# Mutating a minibinder against a Nudix hydrolase domain

A phenylalanine projects from a helix of the target, a Nudix hydrolase domain-containing protein from Bacillaceae, and a 66-residue minibinder gathers its side chains around it. All structures and binding outcomes here are computed predictions, not measurements.

Target sequence: MKEYVVGLIFDNNMEHVLMLKRAKEPYGDLYNGVGGKIEPTESPKEAMIRETEEEIGLTPEFFTKTNHLLSLTLPTSVQLEVFYSILNVDKETLIFEKETREGILEWLSIKEDNLLDASNSLIAGDGNIAYFTQFALNLENK

Starting binder: MELTFYRDAEGRLALAERPHYPIDGEPMLTTLLDYVERVAAAHPDASGLMERVAARIRRERERARQ

Folding the sequences together gives this model.
């Protein structure tokens, strides 16, 4: 059974999510959260922190919080450990490389880019990311 | 929160759920209900078992509205 982490990185007012437009299959040209396989020696949170630094270059001090949102076993038997993080600064002050080995990083607006629409064909995860985003907003009373 | 979708002995989709969050307010229960119902709608053989889970969530949501 494969175990993965996926993280939703929100800007400080939770109006945008930093998404990775993957360069390679299976999700080529779709936006996904930051994430990857959990290594045998890691906790899910350690994997989330490592993947965030590897894919974006951000370490934990850039976030006011990183919370475990959900442990989910999908109908396909894939196990996801879902996290969300909130920036501690205005996203416009961040300087990081948009082009990475894993793909292109882009801030998507929750409202203008329809991230809460489970039918959004630009977003990976078969609609699950819309629900993960809404769960996080609910926990933060947004 | 833990949500486990699995196949029962008849091969039908079922859900074991353990909502462990400290917050169980109406917005969270509504989002959870919507998610569970979306998954059930995508799997025709899941309606009986998923219906029972959805019914429990609806009752919890009504209590939260009071």
């Amino acid at each position: 059974m494969k175990e993965y982490v996926v993280g939703l990185i929100f800007d400080n007012n939770m109006e945008h999510v930093l998404m990775l437009k993957r360069a390679k299959e299976p999700y080529g040209d779709l936006y996904n959260g930051v994430g990857g396989k959990i290594e045998p020696t890691e906790s899910p949170k350690e994997a989330m922190i490592r993947e965030t630094e590897e894919e974006i270059g951000l370490t934990p001090e850039f976030f006011t919080k990183t919370n475990h949102l959900l442990s989910l076993t999908l109908p396909t038997s894939v196990q996801l450990e879902v996290f969300y993080s909130i920036l501690n600064v205005d996203k416009e002050t961040l300087i990081f490389e948009k082009e990475t080995r894993e793909g292109i990083l882009e801030w998507l607006s929750i409202k203008e880019d329809n991230l809460l629409d489970a039918s959004n064909s630009l977003i990976a995860g078969d609609g699950n990311i819309a629900y993960f985003t809404q769960f996080a907003l609910n926990l933060e009373n947004k | 929160m833990e949500l486990t979708f699995y196949r029962d002995a008849e091969g039908r989709l079922a859900l074991a759920e353990r909502p462990h969050y400290p917050i169980d307010g109406e917005p969270m229960l509504t989002t959870l209900l919507d998610y569970v119902e979306r998954v059930a709608a995508a799997h025709p053989d899941a309606s009986g078992l998923m219906e029972r889970v959805a019914a429990r969530i609806r009752r919890e949501r009504e209590r939260a509205r009071q």

That residue, target Phe135, meets binder Met1, Met28, Thr31 and Leu32. Nearby, the binder's first strand pairs with target Ser71 and Thr73 through backbone hydrogen bonds. Below, residues numbered 68 or higher are the target's, and the rest are the binder's. Each mutant is made from and compared with the reference, the best design so far.

## F5M and T31S

For predicted binding, F5M with T31S is very harmful. In the reference, Phe5 lies against target Leu72 and Pro75, while Thr31 touches Gln134 and Phe135 and hydrogen-bonds to Asn138. The mutant cannot be placed reliably, so neither mutation can be singled out.

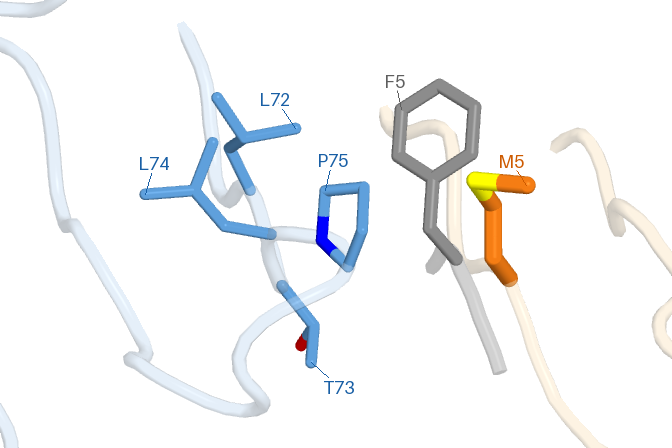
F5M overlaid on the reference pose, with the old side chain gray, the new one orange and target Leu72 to Pro75 blue. The close-ups each come from a single predicted structure, whose polar contacts are dashed; the text goes by what most predictions agree on, which may be fewer bonds.

## L13Y, M28Y and Y35T

Together, L13Y, M28Y and Y35T strongly disfavor modelled binding. Originally, Leu13 touches target Pro75, Met28 covers Phe135, Asn138 and Leu139, and Tyr35 meets Asn128 and Tyr131. No dependable complex emerges to show which disturbance matters most.

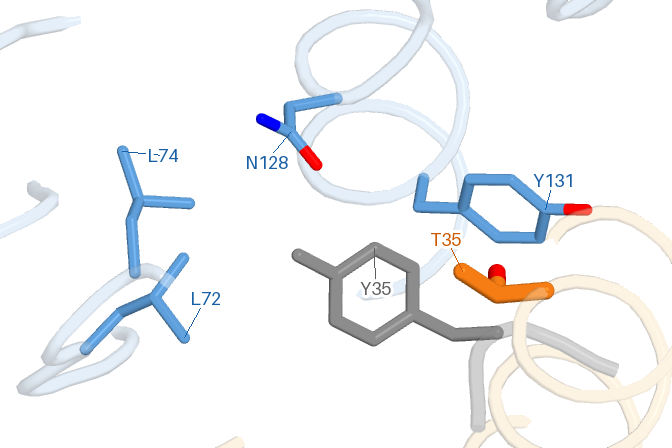
Y35T overlaid on the reference pose, near target Leu72, Leu74, Asn128 and Tyr131.

## L3K, R38K and H43Y

Here is what L3K, R38K and H43Y do: they sharply lower predicted affinity, leaving the binder's position uncertain. In the reference, Arg38 hydrogen-bonds to the target backbone at Ala118 and Asp126, and His43 touches Pro75. Leu3 rests on Leu70 and Leu72, where a charged lysine is plausibly costly.

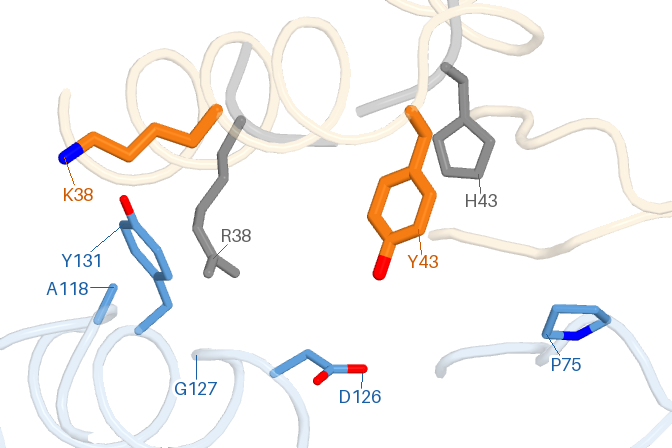
R38K and H43Y with target Pro75, Ala118, Asp126 and Tyr131.

## L13F, L32Y and D34Y

Should L13F, L32Y and D34Y be made, recognition is expected to deteriorate greatly. Beforehand, Leu13 contacts target Pro75, Leu32 contacts Phe135, and Asp34 only grazes Tyr131. The added rings may crowd the interface, but there is no trustworthy arrangement to check.

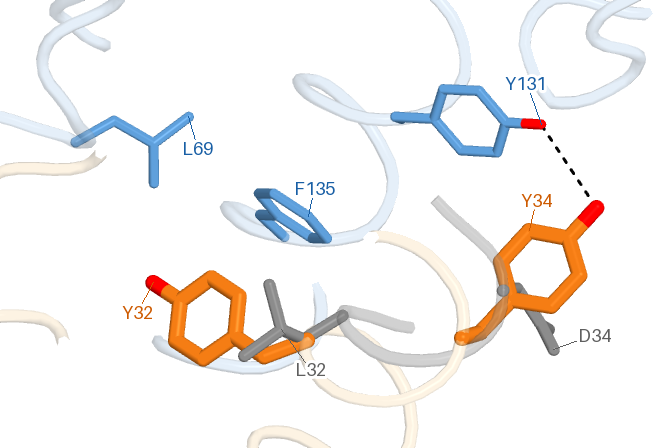
L32Y and D34Y with target Leu69, Tyr131 and Phe135.

## E17L and G25T

When you put E17L and G25T into the binder, predicted affinity rises, and this mutant becomes the reference. Neither position 17, on the second strand, nor loop position 25 steadily touches the target, before or after.

Elsewhere, Met1 gains a backbone hydrogen bond with target Leu69, Glu2 meets Ser71, and Val39 meets Pro75. The benefit may be indirect, arising from how the binder settles.

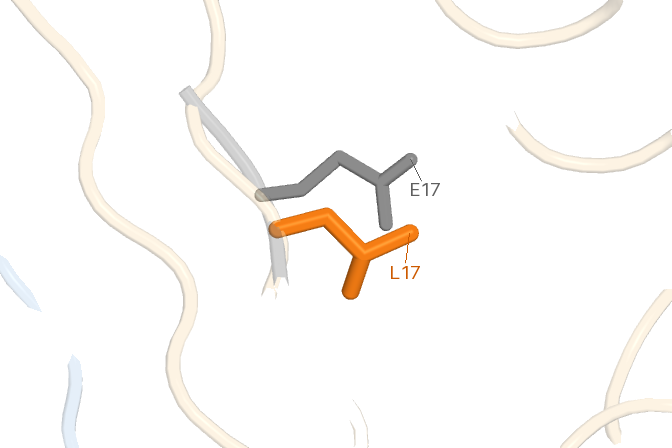
E17L, with no target residue near enough to draw.

## R7W

Where R7W is made, computed affinity is roughly preserved. Arg7, on the first strand, brushes target Pro75, whereas tryptophan rests against it and hydrogen-bonds to its backbone. These added contacts bring no clear benefit, and Arg7 stays.

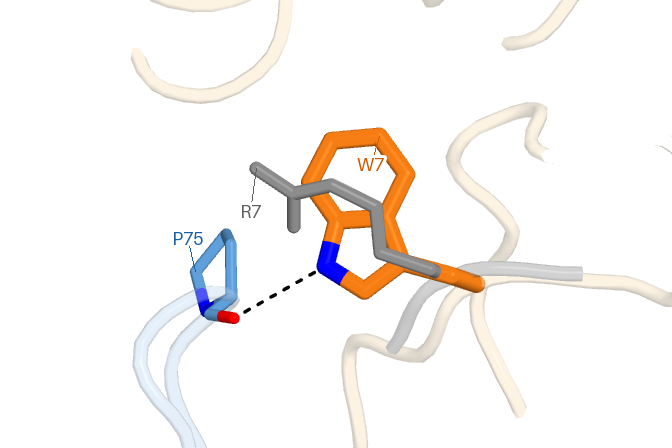
R7W beside target Pro75.

## L32Y

L32Y alone is predicted to harm binding. Tyrosine keeps this helix position's contact with target Phe135, but Met1 loses its own, and Tyr21 loses both Leu139 and a hydrogen bond to the Leu69 backbone. The larger side chain probably displaces its neighbors.

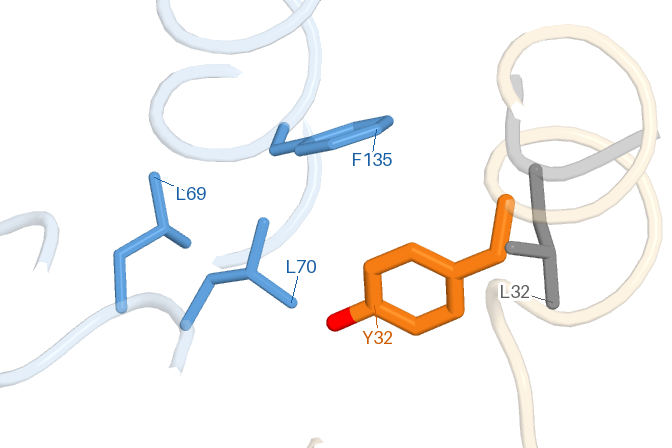
L32Y with target Leu69, Leu70 and Phe135.

## Y35D

Y35D, in the binder's first helix, strongly disfavors predicted binding. Tyr35 hydrogen-bonds to target Asn128 and lies against Tyr131, and the mutant has no reliable placement. A short, charged aspartate presumably supplies neither the ring's reach nor its packing surface.

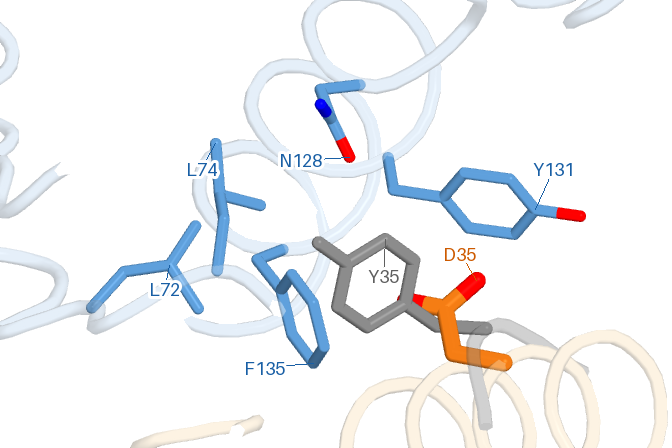
Y35D overlaid on the reference pose, near target Leu72, Asn128, Tyr131 and Phe135.

## L3F

What L3F does is lower modelled affinity. Leu3 sits on target Leu70 and Leu72 while its backbone pairs with Ser71 and Thr73, but phenylalanine holds no lasting contact. The binder shifts, pairing through Ala16 and Arg18 instead, which suggests that shape matters here as well as hydrophobicity.

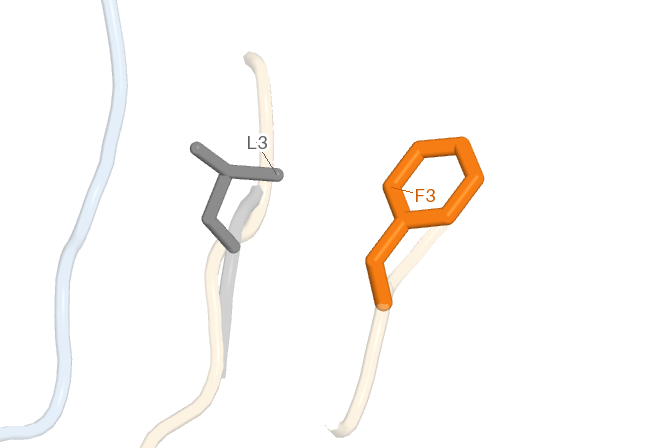
L3F, with the reference overlaid on the new pose and no target residue near enough to draw.

## R38H

With R38H, recognition is expected to improve, and the mutation is carried forward. Histidine gives up arginine's contacts with target Ala118, keeps Tyr131 and the hydrogen bond to the Asp126 backbone, and adds Gly127. Binder Tyr35 also gains Phe135. A compact ring may suit this target loop better than a long, flexible chain.

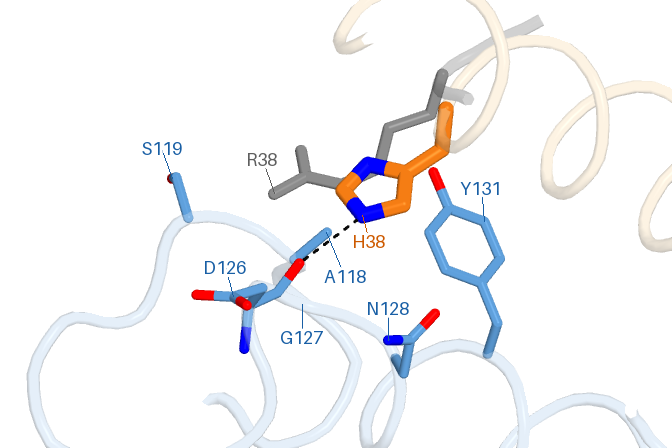
R38H with target Ala118, Asp126, Gly127 and Tyr131.

## Y21F

When you put Y21F into the binder, predicted affinity falls. This loop residue still touches target Leu139, but loses its hydrogen bond to the Leu69 backbone. Since only a hydroxyl is removed, that bond likely matters.

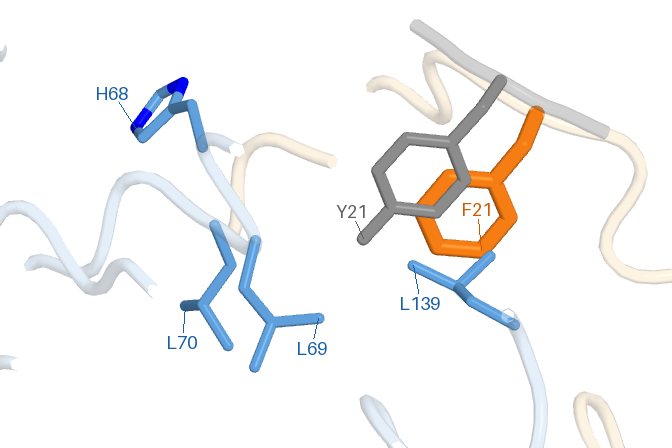
Y21F with target His68, Leu69, Leu70 and Leu139.

## F5L and V39H

Where F5L and V39H are made, computed affinity drops. Phe5 spans target Leu72 to Pro75, whereas leucine keeps the backbone bond to Thr73 but packs only against Leu72. His39 loses valine's Pro75 contact and merely skims Asn128. Leu3 also leaves Leu70 and Leu72, suggesting looser packing along the strand.

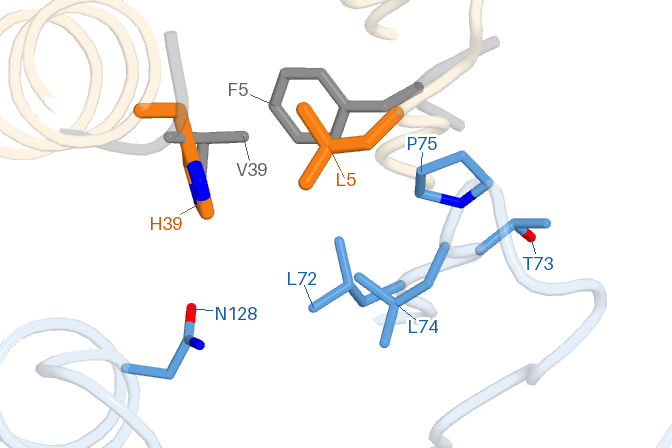
F5L and V39H with target Leu72 to Pro75 and Asn128.

## Y21F, M28A and T31V

For modelled binding, combining Y21F, M28A and T31V is severely harmful. Position 21 disengages, and Ala28 hardly reaches the target helix that methionine covers. Val31 retains Gln134 and Phe135 but lacks the hydroxyl to bond with Asn138. These losses probably compound.

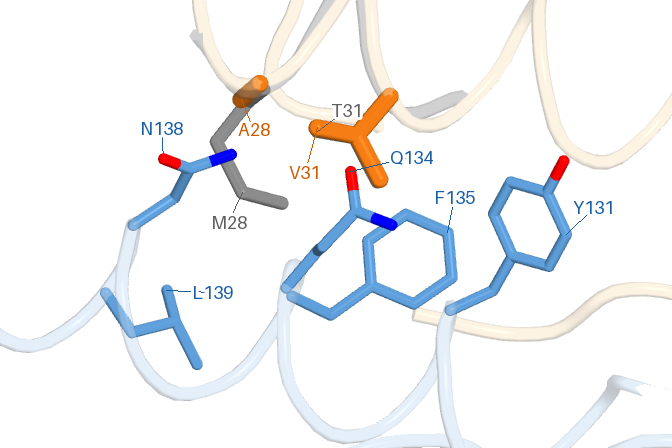
T31V and M28A with target Gln134, Phe135, Asn138 and Leu139.

## E2D, L3P and H43R

E2D, L3P and H43R together heavily disfavor predicted binding. Positions 2 and 3 leave the target strand, Arg43 scarcely reaches Pro75, and the binder shifts to pair through Ala16 and Arg18. Proline, which lacks the backbone NH used in strand pairing, is a plausible but unproven cause.

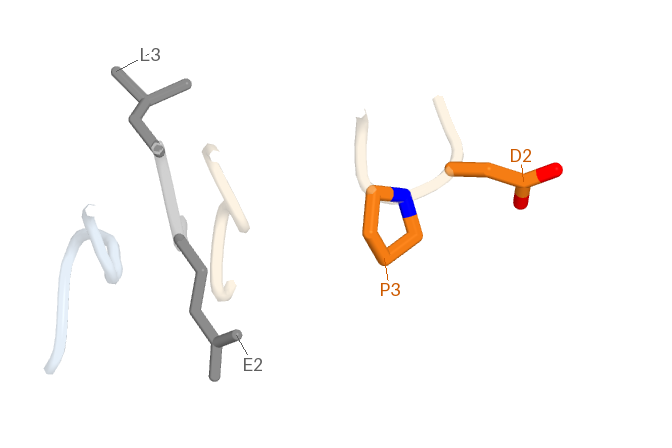
L3P and E2D, with the reference overlaid on the new pose and no target residue near enough to draw.

## E2Y

Here is what E2Y does: it leaves predicted affinity about unchanged, so Glu2 stays. Either residue touches target Ser71, suggesting a tolerant position. Elsewhere, binder His20 gains a hydrogen bond to His68, while Phe5 and Pro27 lose some packing.

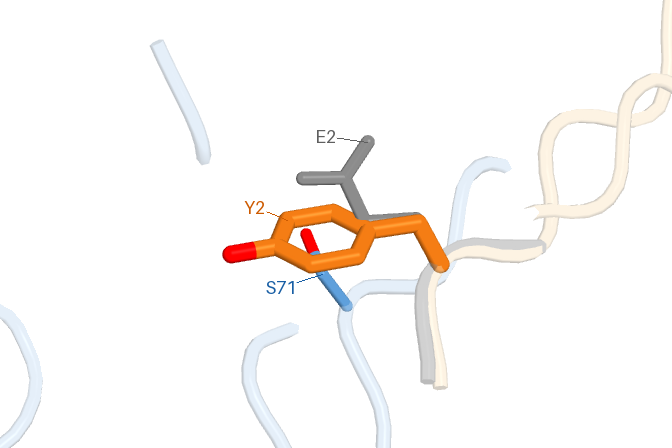
E2Y beside target Ser71.

## M1L, F5L and V39I

Should M1L, F5L and V39I be made, recognition is predicted to deteriorate. Leu1 reproduces methionine's contacts, but Leu5 stops packing against target Leu72 and Thr73, and Ile39 loses Pro75. Leu3 again leaves Leu70 and Leu72. Both mutants carrying F5L also alter position 39, so the blame remains unassigned.

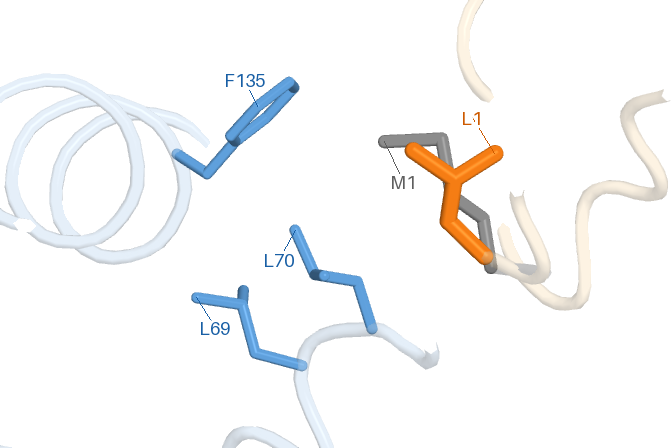
M1L with target Leu69, Leu70 and Phe135.

## M1S, T31V and Y35D

When you introduce M1S, T31V and Y35D, modelled affinity falls steeply, and no credible complex emerges. All the replaced residues touch target Phe135 in the reference. Y35D, already very damaging alone, may be enough to explain this.

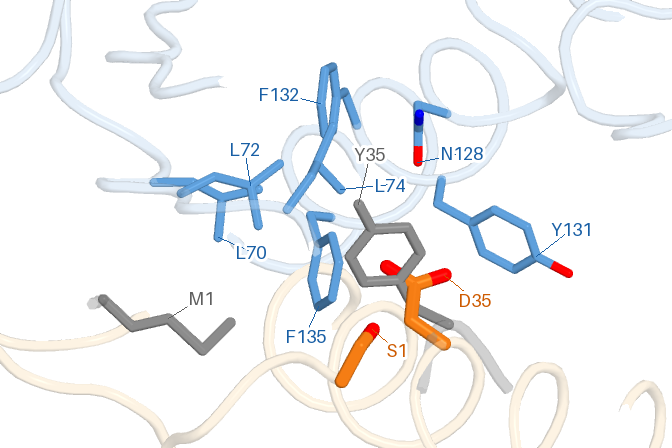
Y35D and M1S overlaid on the reference pose, near target Leu70, Asn128, Tyr131 and Phe135.

## E2R, L17I and H43N

Where E2R, L17I and H43N are made, predicted affinity climbs, and all are kept. Position 2 still touches target Ser71, position 43 still touches Pro75, and position 17 remains without steady contact. Tyr35 even loses Phe135, so the contacts do not explain the gain.

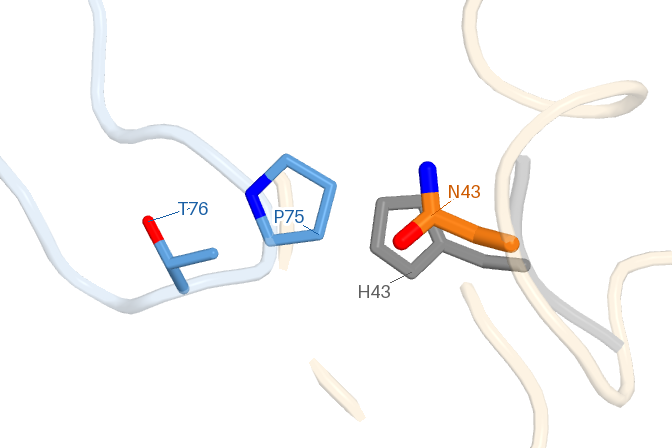
H43N with target Pro75 and Thr76.

## The resulting design

This last mutant is the best overall. It carries E2R, E17I (by way of leucine), G25T, R38H and H43N, and is predicted to bind far better than the start, with a confidently modelled interface.

Final binder: MRLTFYRDAEGRLALAIRPHYPIDTEPMLTTLLDYVEHVAAANPDASGLMERVAARIRRERERARQ

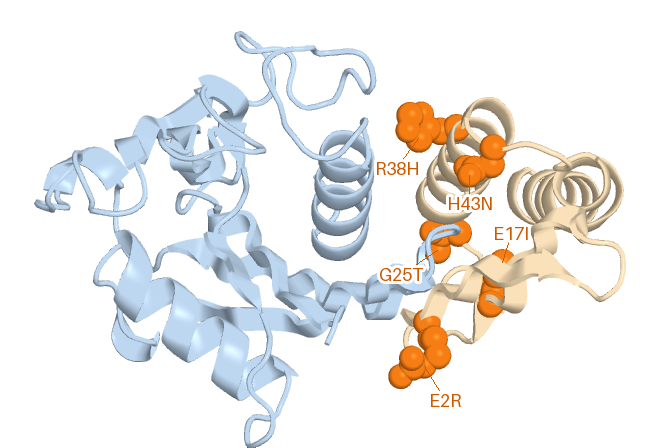
The final complex, with the target pale blue, the binder pale orange and side chains that differ from the start as orange spheres.

## What this target wants

The predictions favor a binder strand paired with target Leu69, Ser71 and Thr73, with leucine at position 3 and, less certainly, phenylalanine at 5 and valine at 39 beside Pro75. Around target Phe135, they favor leucine at 32 and appear to prefer nonpolar Met1 and Met28, with Thr31 bonding to Asn138, although those three are only mutated in combination.

They also favor rings that both pack and hydrogen-bond: Tyr21 to the target's Leu69 backbone, Tyr35 to Asn128, and His38 to the Asp126 backbone. Binder positions 2, 7 and 17 look more permissive. The models argue against phenylalanine at 3 or 21, tyrosine at 32 and aspartate at 35, and probably against charge or proline at 3.